# Editing a minibinder against a tetratricopeptide repeat protein

Our target was a tetratricopeptide repeat-containing protein from Desulfovibrio sp. X2.

Target sequence: MEPAAETANDTGEMTMCACKTLGGLIRAGMDSFNAGDGDAALEQLNDALALSGRIGSQVHQAKIRCNLALVLSHAGNISAAVRHYRTAISLVEGRLGADHPLLDRMRRSVGTFLTDAA

Starting binder: MKKLTAKEKKRENKRRRAILKIYKLGQELFREIEAEDPDYFDGDLYDEEEEAWREAIRLFEKKINS

A model of the two together, with the target as the first chain:
Amino acid sequence: MEPAAETANDTGEMTMCACKTLGGLIRAGMDSFNAGDGDAALEQLNDALALSGRIGSQVHQAKIRCNLALVLSHAGNISAAVRHYRTAISLVEGRLGADHPLLDRMRRSVGTFLTDAA
Amino acid sequence: MKKLTAKEKKRENKRRRAILKIYKLGQELFREIEAEDPDYFDGDLYDEEEEAWREAIRLFEKKINS
């Protein structure tokens, strides 16, 4: 049974509660990272990522992927970190417009980082 | 425990600075989205997430400087 039937179209209150839960998972994941527990951070952030997919919140998914990228880069997995950043940029393009100055700066920074890594 | 030469540590810190720059740009991006989004719902949760982002930045900068 997919909980998608309880998403924002029918149950705006459920979507708002899920967004509070999502924020809590993101906070918990970054608190774990800041305490030095990268494995717990990844677990909690991946739980948040799954929930964001069920809610359909591209903004929250993008936030989560930025946090995953930081955690993964700290663990030495640079390729995964870059992929998460690229996906996060793509998720918010529709909302901000593809030519948004911050998106342009993020794309350049990711591109320069890949060139340096090669 | 991995031991890095001075050159390797300098290169690793350059990579960390680049990653941190991208993370900081993301923070600015989401602040803009959330400021314009009437659905960003609970000021306490927003403040808590913002604090976690700032703390992550602070700790990552500390590793670069150490």
């Amino acid at each position: 049974m997919e909980p998608a039937a309880e998403t924002a179209n029918d149950t705006g209150e459920m979507t708002m509660c899920a967004c509070k839960t999502l924020g809590g998972l993101i906070r918990a994941g970054m608190d774990s990272f800041n305490a030095g527990d990268g494995d717990a951070a990844l677990e909690q952030l991946n739980d948040a990522l799954a929930l964001s997919g069920r809610i359909g919140s591209q903004v929250h998914q993008a936030k989560i992927r930025c946090n995953l990228a930081l955690v993964l880069s700290h663990a030495g997995n640079i390729s995964a970190a870059v992929r998460h950043y690229r996906t996060a940029i793509s998720l918010v393009e529709g909302r901000l417009g593809a030519d948004h100055p911050l998106l342009d700066r993020m794309r350049r920074s990711v591109g320069t980082f890949l060139t340096d890594a090669a | 425990m991995k031991k890095l030469t001075a050159k390797e540590k300098k290169r690793e810190n350059k990579r960390r600075r680049a990653i941190l720059k991208i993370y900081k740009l993301g923070q600015e991006l989401f602040r803009e989205i959330e400021a314009e989004d009437p659905d960003y719902f609970d000021g306490d949760l927003y403040d808590e997430e913002e604090e976690a982002w700032r703390e992550a930045i602070r700790l990552f900068e500390k590793k670069i400087n150490s």

All structures and effects on binding came from computation, and none was measured in the laboratory.

## E28V/A56Y

Let's begin with an edit in each binder helix. Glu28, in the first, rested against the target's Leu102, while Ala56, in the second, only grazed the target's Met30, Asn34 and Leu70. With E28V/A56Y, predicted binding was about the same. Valine kept the Leu102 contact, and tyrosine reached the target's Phe33 and Leu70 and hydrogen-bonded to His74. Losses along the first helix may have offset those gains.

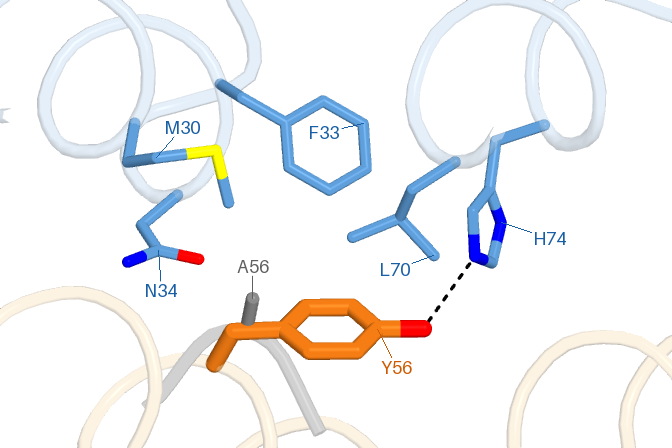
A56Y beside the target's Phe33, Leu70 and His74, with the old side chain in gray, the new one in orange and target residues in blue. Throughout, dashed lines are the polar contacts of just the one model drawn; only those that persist from model to model count as bonds in the text.

## E34V

The binder's Glu34, in the first helix, had no lasting contact with the target. Computed binding hardly moved when it became valine. The new side chain found no partner either, which probably explains the indifference.

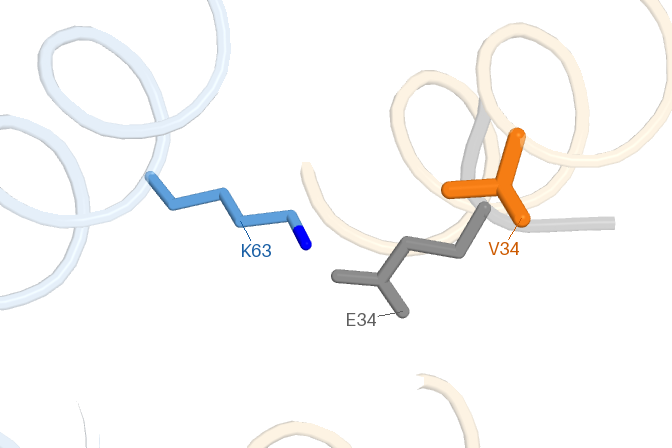
E34V, shown with the target's Lys63.

## E49Q

In the second helix, the binder's Glu49 formed a salt bridge with the target's Lys63. Removing its charge with E49Q left predicted binding essentially unchanged. Glutamine hydrogen-bonded to the same lysine and leaned on the target's Ile26, so a neutral polar partner apparently sufficed.

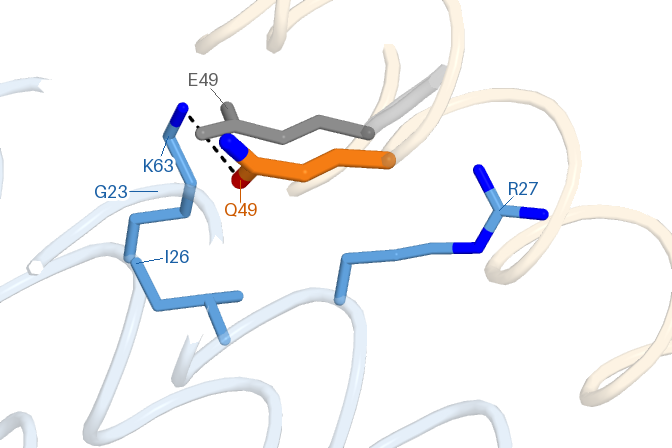
E49Q among the target's Ile26, Arg27 and Lys63.

## F41R/A56E

This candidate changed the binder's Phe41, a loop residue with no stable target contact, together with the lightly touching Ala56. Computed binding went down. Arginine found no partner, glutamate merely brushed the target's Asn34, and the binder's Phe30 lost the target's Val59. We couldn't assign the drop to either edit.

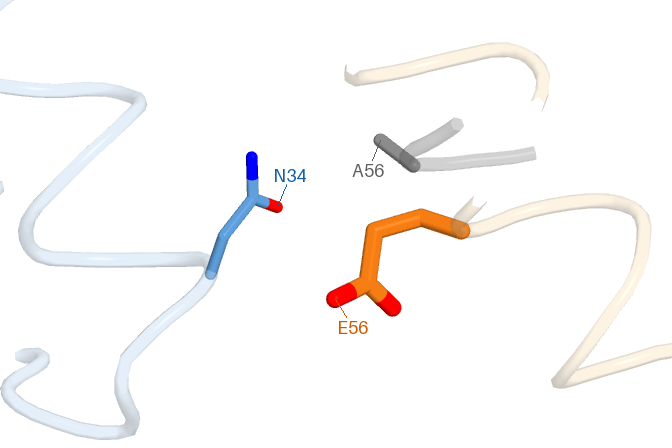
A56E near the target's Asn34, with the old binder laid onto the new pose.

## R15E/I22T

Back in the first helix, the binder's Arg15 lay against the target's Phe113 and Ala117, and Ile22 against its Tyr85, Ser109 and Val110. Together, R15E/I22T made little difference to predicted binding. Glutamate moved to the target's Ile78, while threonine retained Tyr85 and Val110 and hydrogen-bonded to Ser109. That bond may have compensated for a smaller nonpolar surface.

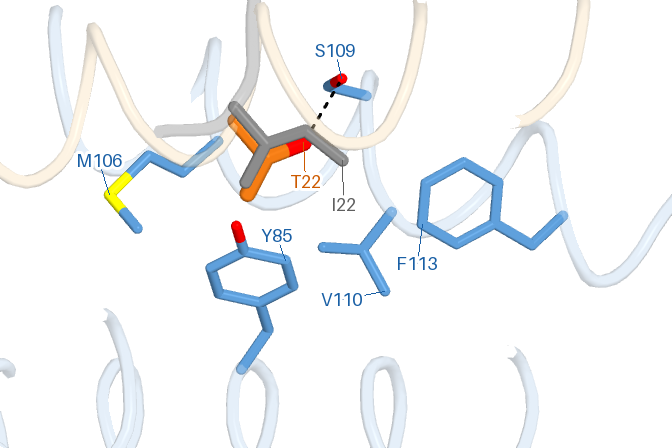
I22T facing the target's Tyr85, Ser109 and Val110.

## R15Y

What about tyrosine in place of the binder's Arg15, against the target's Phe113 and Ala117? Computed binding stayed roughly level. The ring kept both neighbors and added the target's Ile78 and Leu114, but contacts slipped elsewhere, perhaps canceling the benefit.

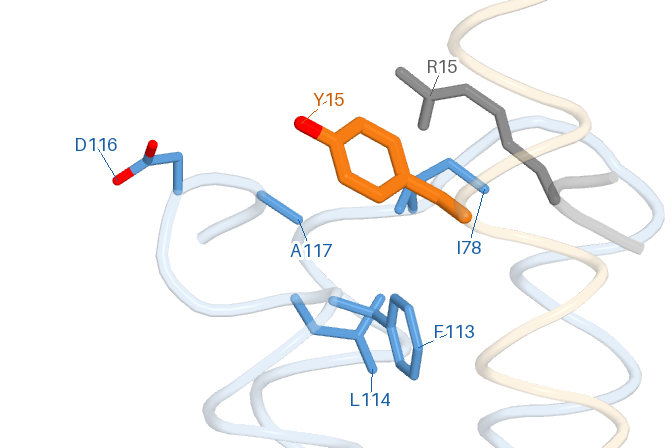
R15Y with the target's Ile78, Phe113, Leu114 and Ala117.

## Y23F/L29V

Both edits fell in the first helix. The binder's Tyr23 touched the target's Cys66, Asn67 and Leu70, hydrogen-bonding to Asn67, and Leu29 sat among the target's Val92, Leu96, Leu102 and Leu103. The pair was predicted to impair binding. Phenylalanine, lacking the hydroxyl, lost the hydrogen bond and settled against the target's Ala69, Leu70 and Tyr85, while valine held only Val92 and Leu102. This candidate alone couldn't tell us which mattered.

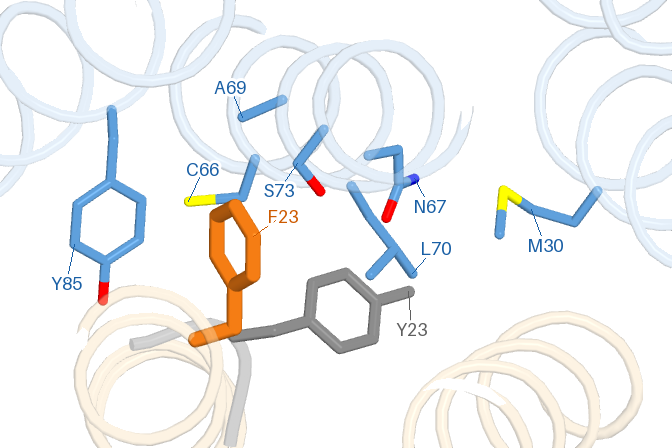
Y23F amid the target's Cys66, Asn67, Ala69, Leu70 and Tyr85.

## F30Y

The binder's Phe30, also in the first helix, nestled against the target's Val59, Ala62, Lys63 and Cys66. Adding a hydroxyl with F30Y made predicted binding weaker. No reliable placement emerged, so we had no new contacts to read. Plausibly this largely nonpolar site had neither room nor a partner for the hydroxyl.

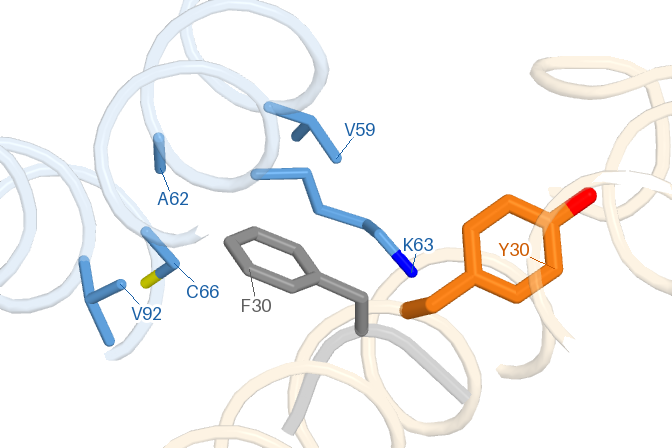
F30Y by the target's Val59, Ala62, Lys63 and Cys66.

## L29V

Now take L29V alone, shortening the binder leucine that met the target's Val92, Leu96, Leu102 and Leu103. Computed binding went up, and this candidate became the parent sequence. Valine kept the leucines, and the binder's Ile22 gained the target's Met106, so a smaller side chain perhaps let the helix seat better. In hindsight, Y23F was the likely liability in the earlier pair.

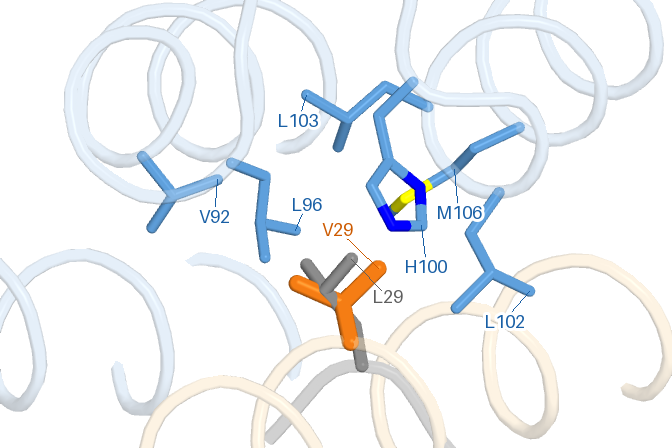
L29V against the target's Leu96, Leu102 and Leu103.

## F60W

Late in the second helix, the binder's Phe60 contacted the target's Phe33, Leu70 and His74. Predicted binding was weaker with tryptophan there. The larger ring kept Leu70 and His74 but traded Phe33 for Ser73, suggesting that phenylalanine fitted this aromatic corner better.

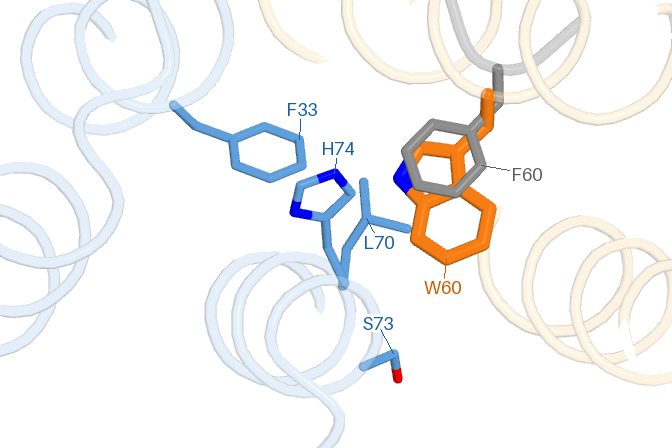
F60W with the target's Phe33, Leu70, Ser73 and His74.

## E55T

The binder's Glu55, in the same helix, rested on the target's Asn34. E55T was predicted to impair binding. Threonine scarcely reached Asn34, and a salt bridge from the binder's Glu34 to the target's Lys63 disappeared. Shorter reach may have contributed, as may threonine's poorer fit in helices.

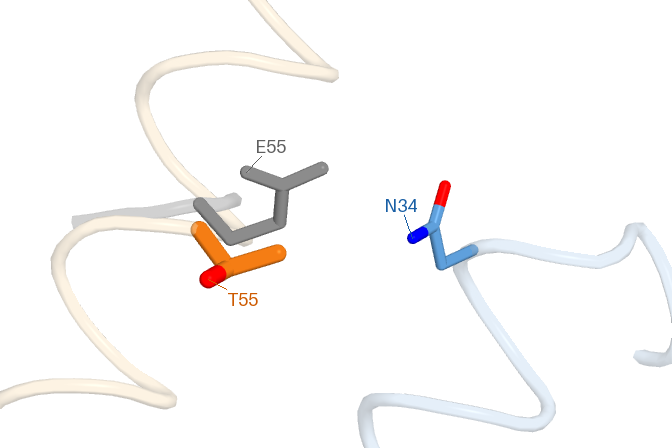
E55T opposite the target's Asn34.

## G26I

With no side chain, the binder's Gly26 in the first helix only skimmed the target's Met106. Substituting isoleucine sent computed binding down. It reached the target's Cys66, Tyr85 and Met106, but the binder's Ile22 and Val29 lost contacts. Branching so close to the backbone may have disturbed those neighbors.

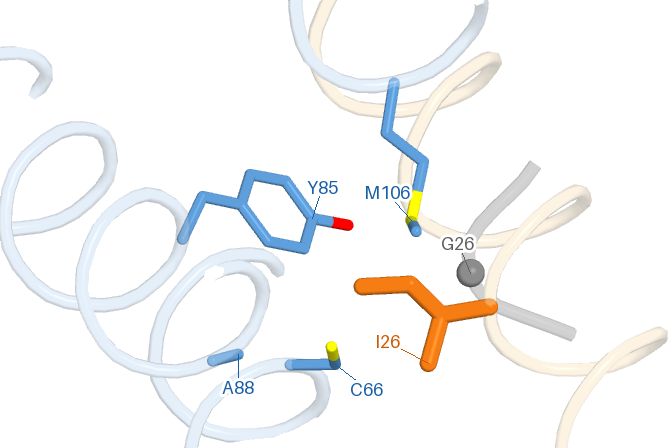
G26I among the target's Cys66, Tyr85, Ala88 and Met106.

## R16L/G26F

Next came leucine for the binder's Arg16, which had no consistent target contact in the first helix, and phenylalanine for Gly26, beside the target's Met106. Predicted binding was stronger, and both edits entered the parent sequence.

Leucine just brushed the target's His74, whereas phenylalanine filled a pocket lined by its Cys66, Tyr85, Ala88, Ile89, Met106 and Val110. The binder's Arg15 also gained a hydrogen bond to the backbone of the target's Ser73. A flat ring reaching deeper than isoleucine was the likelier explanation, though neither edit was tested alone.

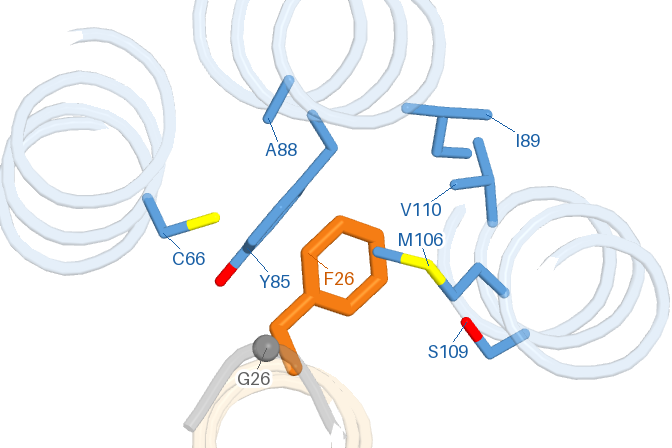
G26F surrounded by the target's Cys66, Tyr85, Ala88, Ile89, Met106 and Val110.

## L45E

At this stage the binder's Leu45, in the second helix, touched the target's His60. L45E left computed binding about where it was. Glutamate lay against the target's Lys20 instead, apparently exchanging one modest contact for another.

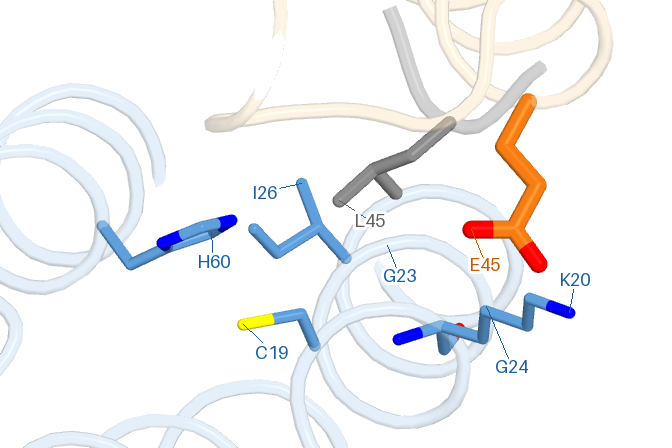
L45E near the target's Lys20 and His60.

## D37Y

In the binder's loop, Asp37 made a salt bridge with the target's Arg95. D37Y was predicted to improve binding and joined the parent sequence. Tyrosine gave up the bridge and lay on the target's Leu96. Meanwhile the binder's Phe30 gained the target's Met106, and its Glu32 paired with the target's Arg105. Extending the nonpolar interface probably outweighed the lost charge pair.

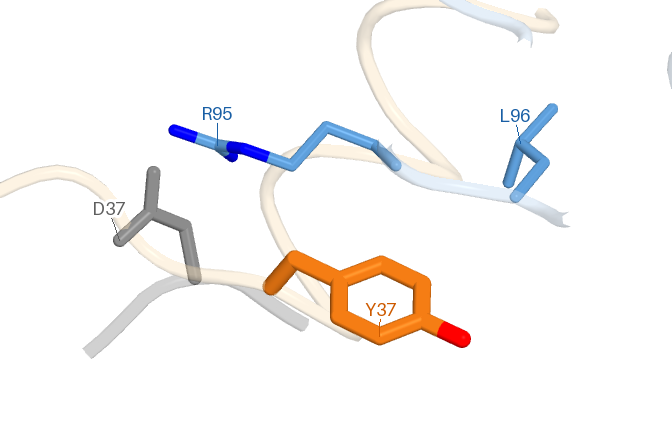
D37Y beside the target's Arg95 and Leu96.

## Y40V/L45E

The binder's Tyr40, in the loop, had no persistent target contact, while Leu45 now touched the target's Cys19, Leu22 and His60. Under Y40V/L45E, computed binding went down. Valine picked up the target's Val59, but glutamate barely met its Gly23. Losing leucine's packing was a plausible cause, although the edits came together.

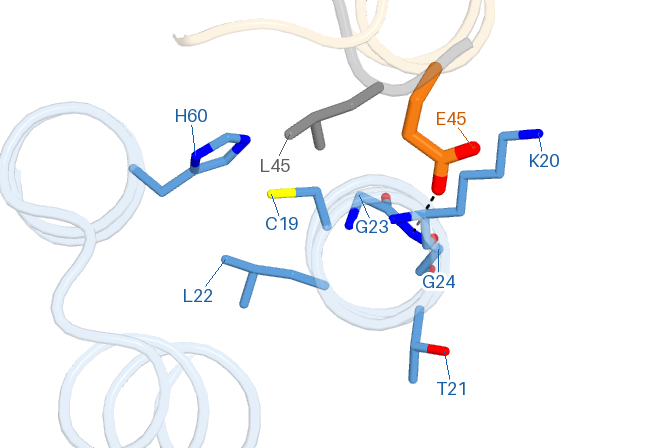
L45E with the target's Cys19, Leu22, Gly23 and His60.

## Y46F

The binder's Tyr46, in the second helix, leaned on the target's His60. Without its hydroxyl, in Y46F, predicted binding was weaker. Phenylalanine left His60 and only grazed the target's Lys63, and the binder's Leu45 lost the target's Cys19. The hydroxyl may have helped position the ring, though no hydrogen bond showed this.

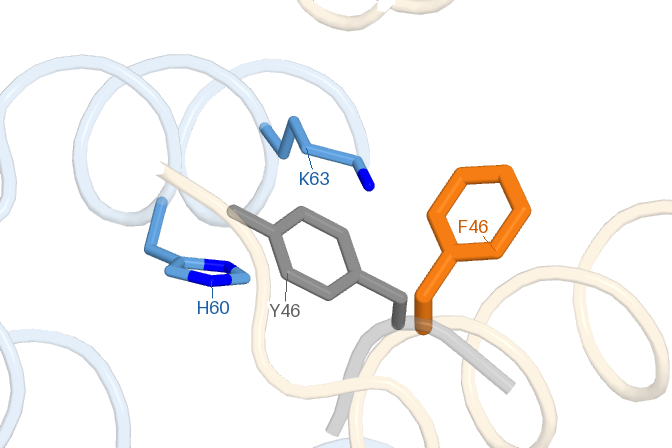
Y46F near the target's His60 and Lys63.

## R15I

In this parent sequence, the binder's Arg15 hydrogen-bonded to the backbone of the target's Ser73 and His74. With isoleucine, computed binding went down sharply. The new side chain lay on the target's Ile78 and Phe113, the binder shifted, and its Phe26 and Phe30 lost contacts. Arginine had been replaceable before it made those bonds, so it had probably since become an anchor.

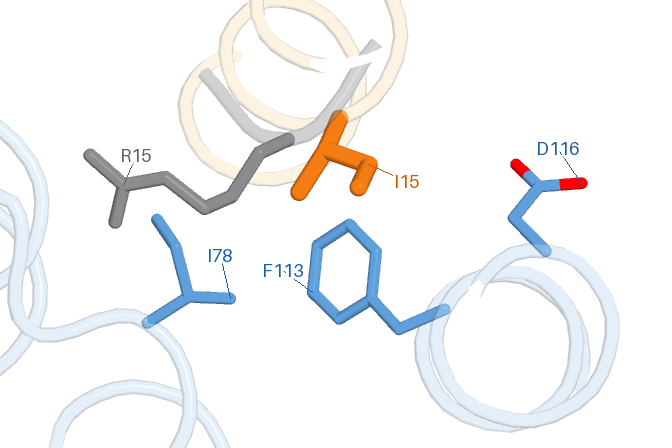
R15I by the target's Ile78 and Phe113, with the old binder superimposed on the new pose.

## L45E

Here L45E stood alone, replacing the binder leucine that touched the target's Cys19, Leu22 and His60. It was predicted to impair binding. Glutamate hydrogen-bonded to His60 but abandoned Cys19 and Leu22. An edit that had been harmless seemingly became costly once leucine had a nonpolar patch to cover.

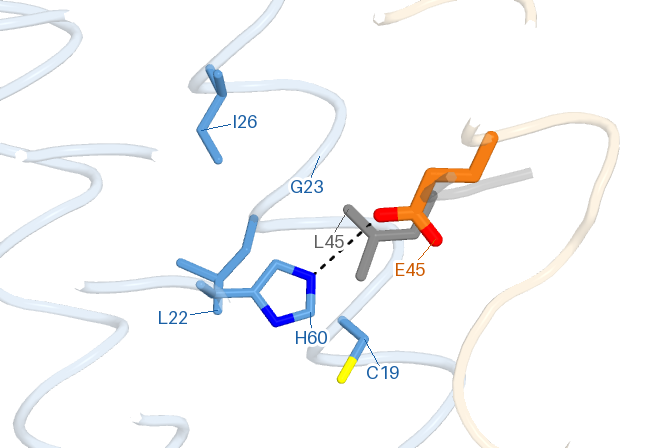
L45E facing the target's Cys19, Leu22 and His60.

## R16L/G26F/L29V/D37Y

The best design carried these four edits, and its predicted binding was far stronger than the starting binder's.

Final binder: MKKLTAKEKKRENKRLRAILKIYKLFQEVFREIEAEYPDYFDGDLYDEEEEAWREAIRLFEKKINS

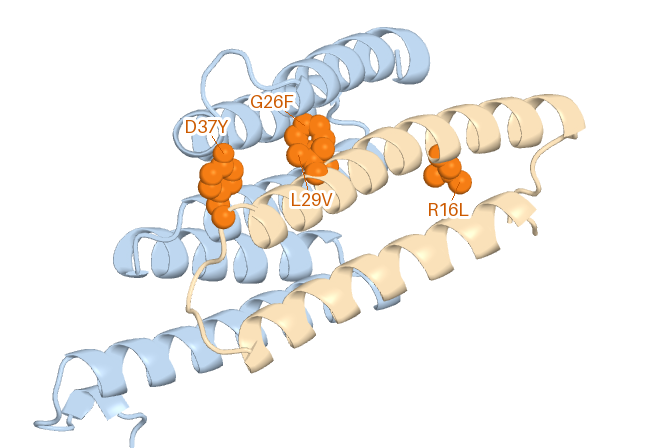
The final complex, with the target in pale blue, the binder in pale orange and the changed side chains as orange spheres.

So what did this target want? The predictions favored a nonpolar face on the binder's first helix: Phe26 deep between the target's Cys66, Tyr85 and Met106, Phe30 next to it, and compact Val29 against the target's Leu102. The binder's Tyr37 extended that face onto the target's Leu96. Polar anchors came from the binder's Tyr23, bonded to the target's Asn67, and Arg15, bonded to the target's backbone.

On the binder's second helix, the predictions favored nonpolar Leu45 and aromatic Tyr46 around the target's His60, long Glu55 near its Asn34, and Phe60 against its Phe33. Binder position 49 accepted either a charged or a neutral partner for the target's Lys63.

The changes to avoid in the binder were isoleucine at 15 or 26, tyrosine at 30, threonine at 55, tryptophan at 60, and removing the hydroxyl at 46 or probably 23. Glutamate at 45 was also disfavored once leucine was well packed, a reminder that each edit's predicted effect depended on the interface around it.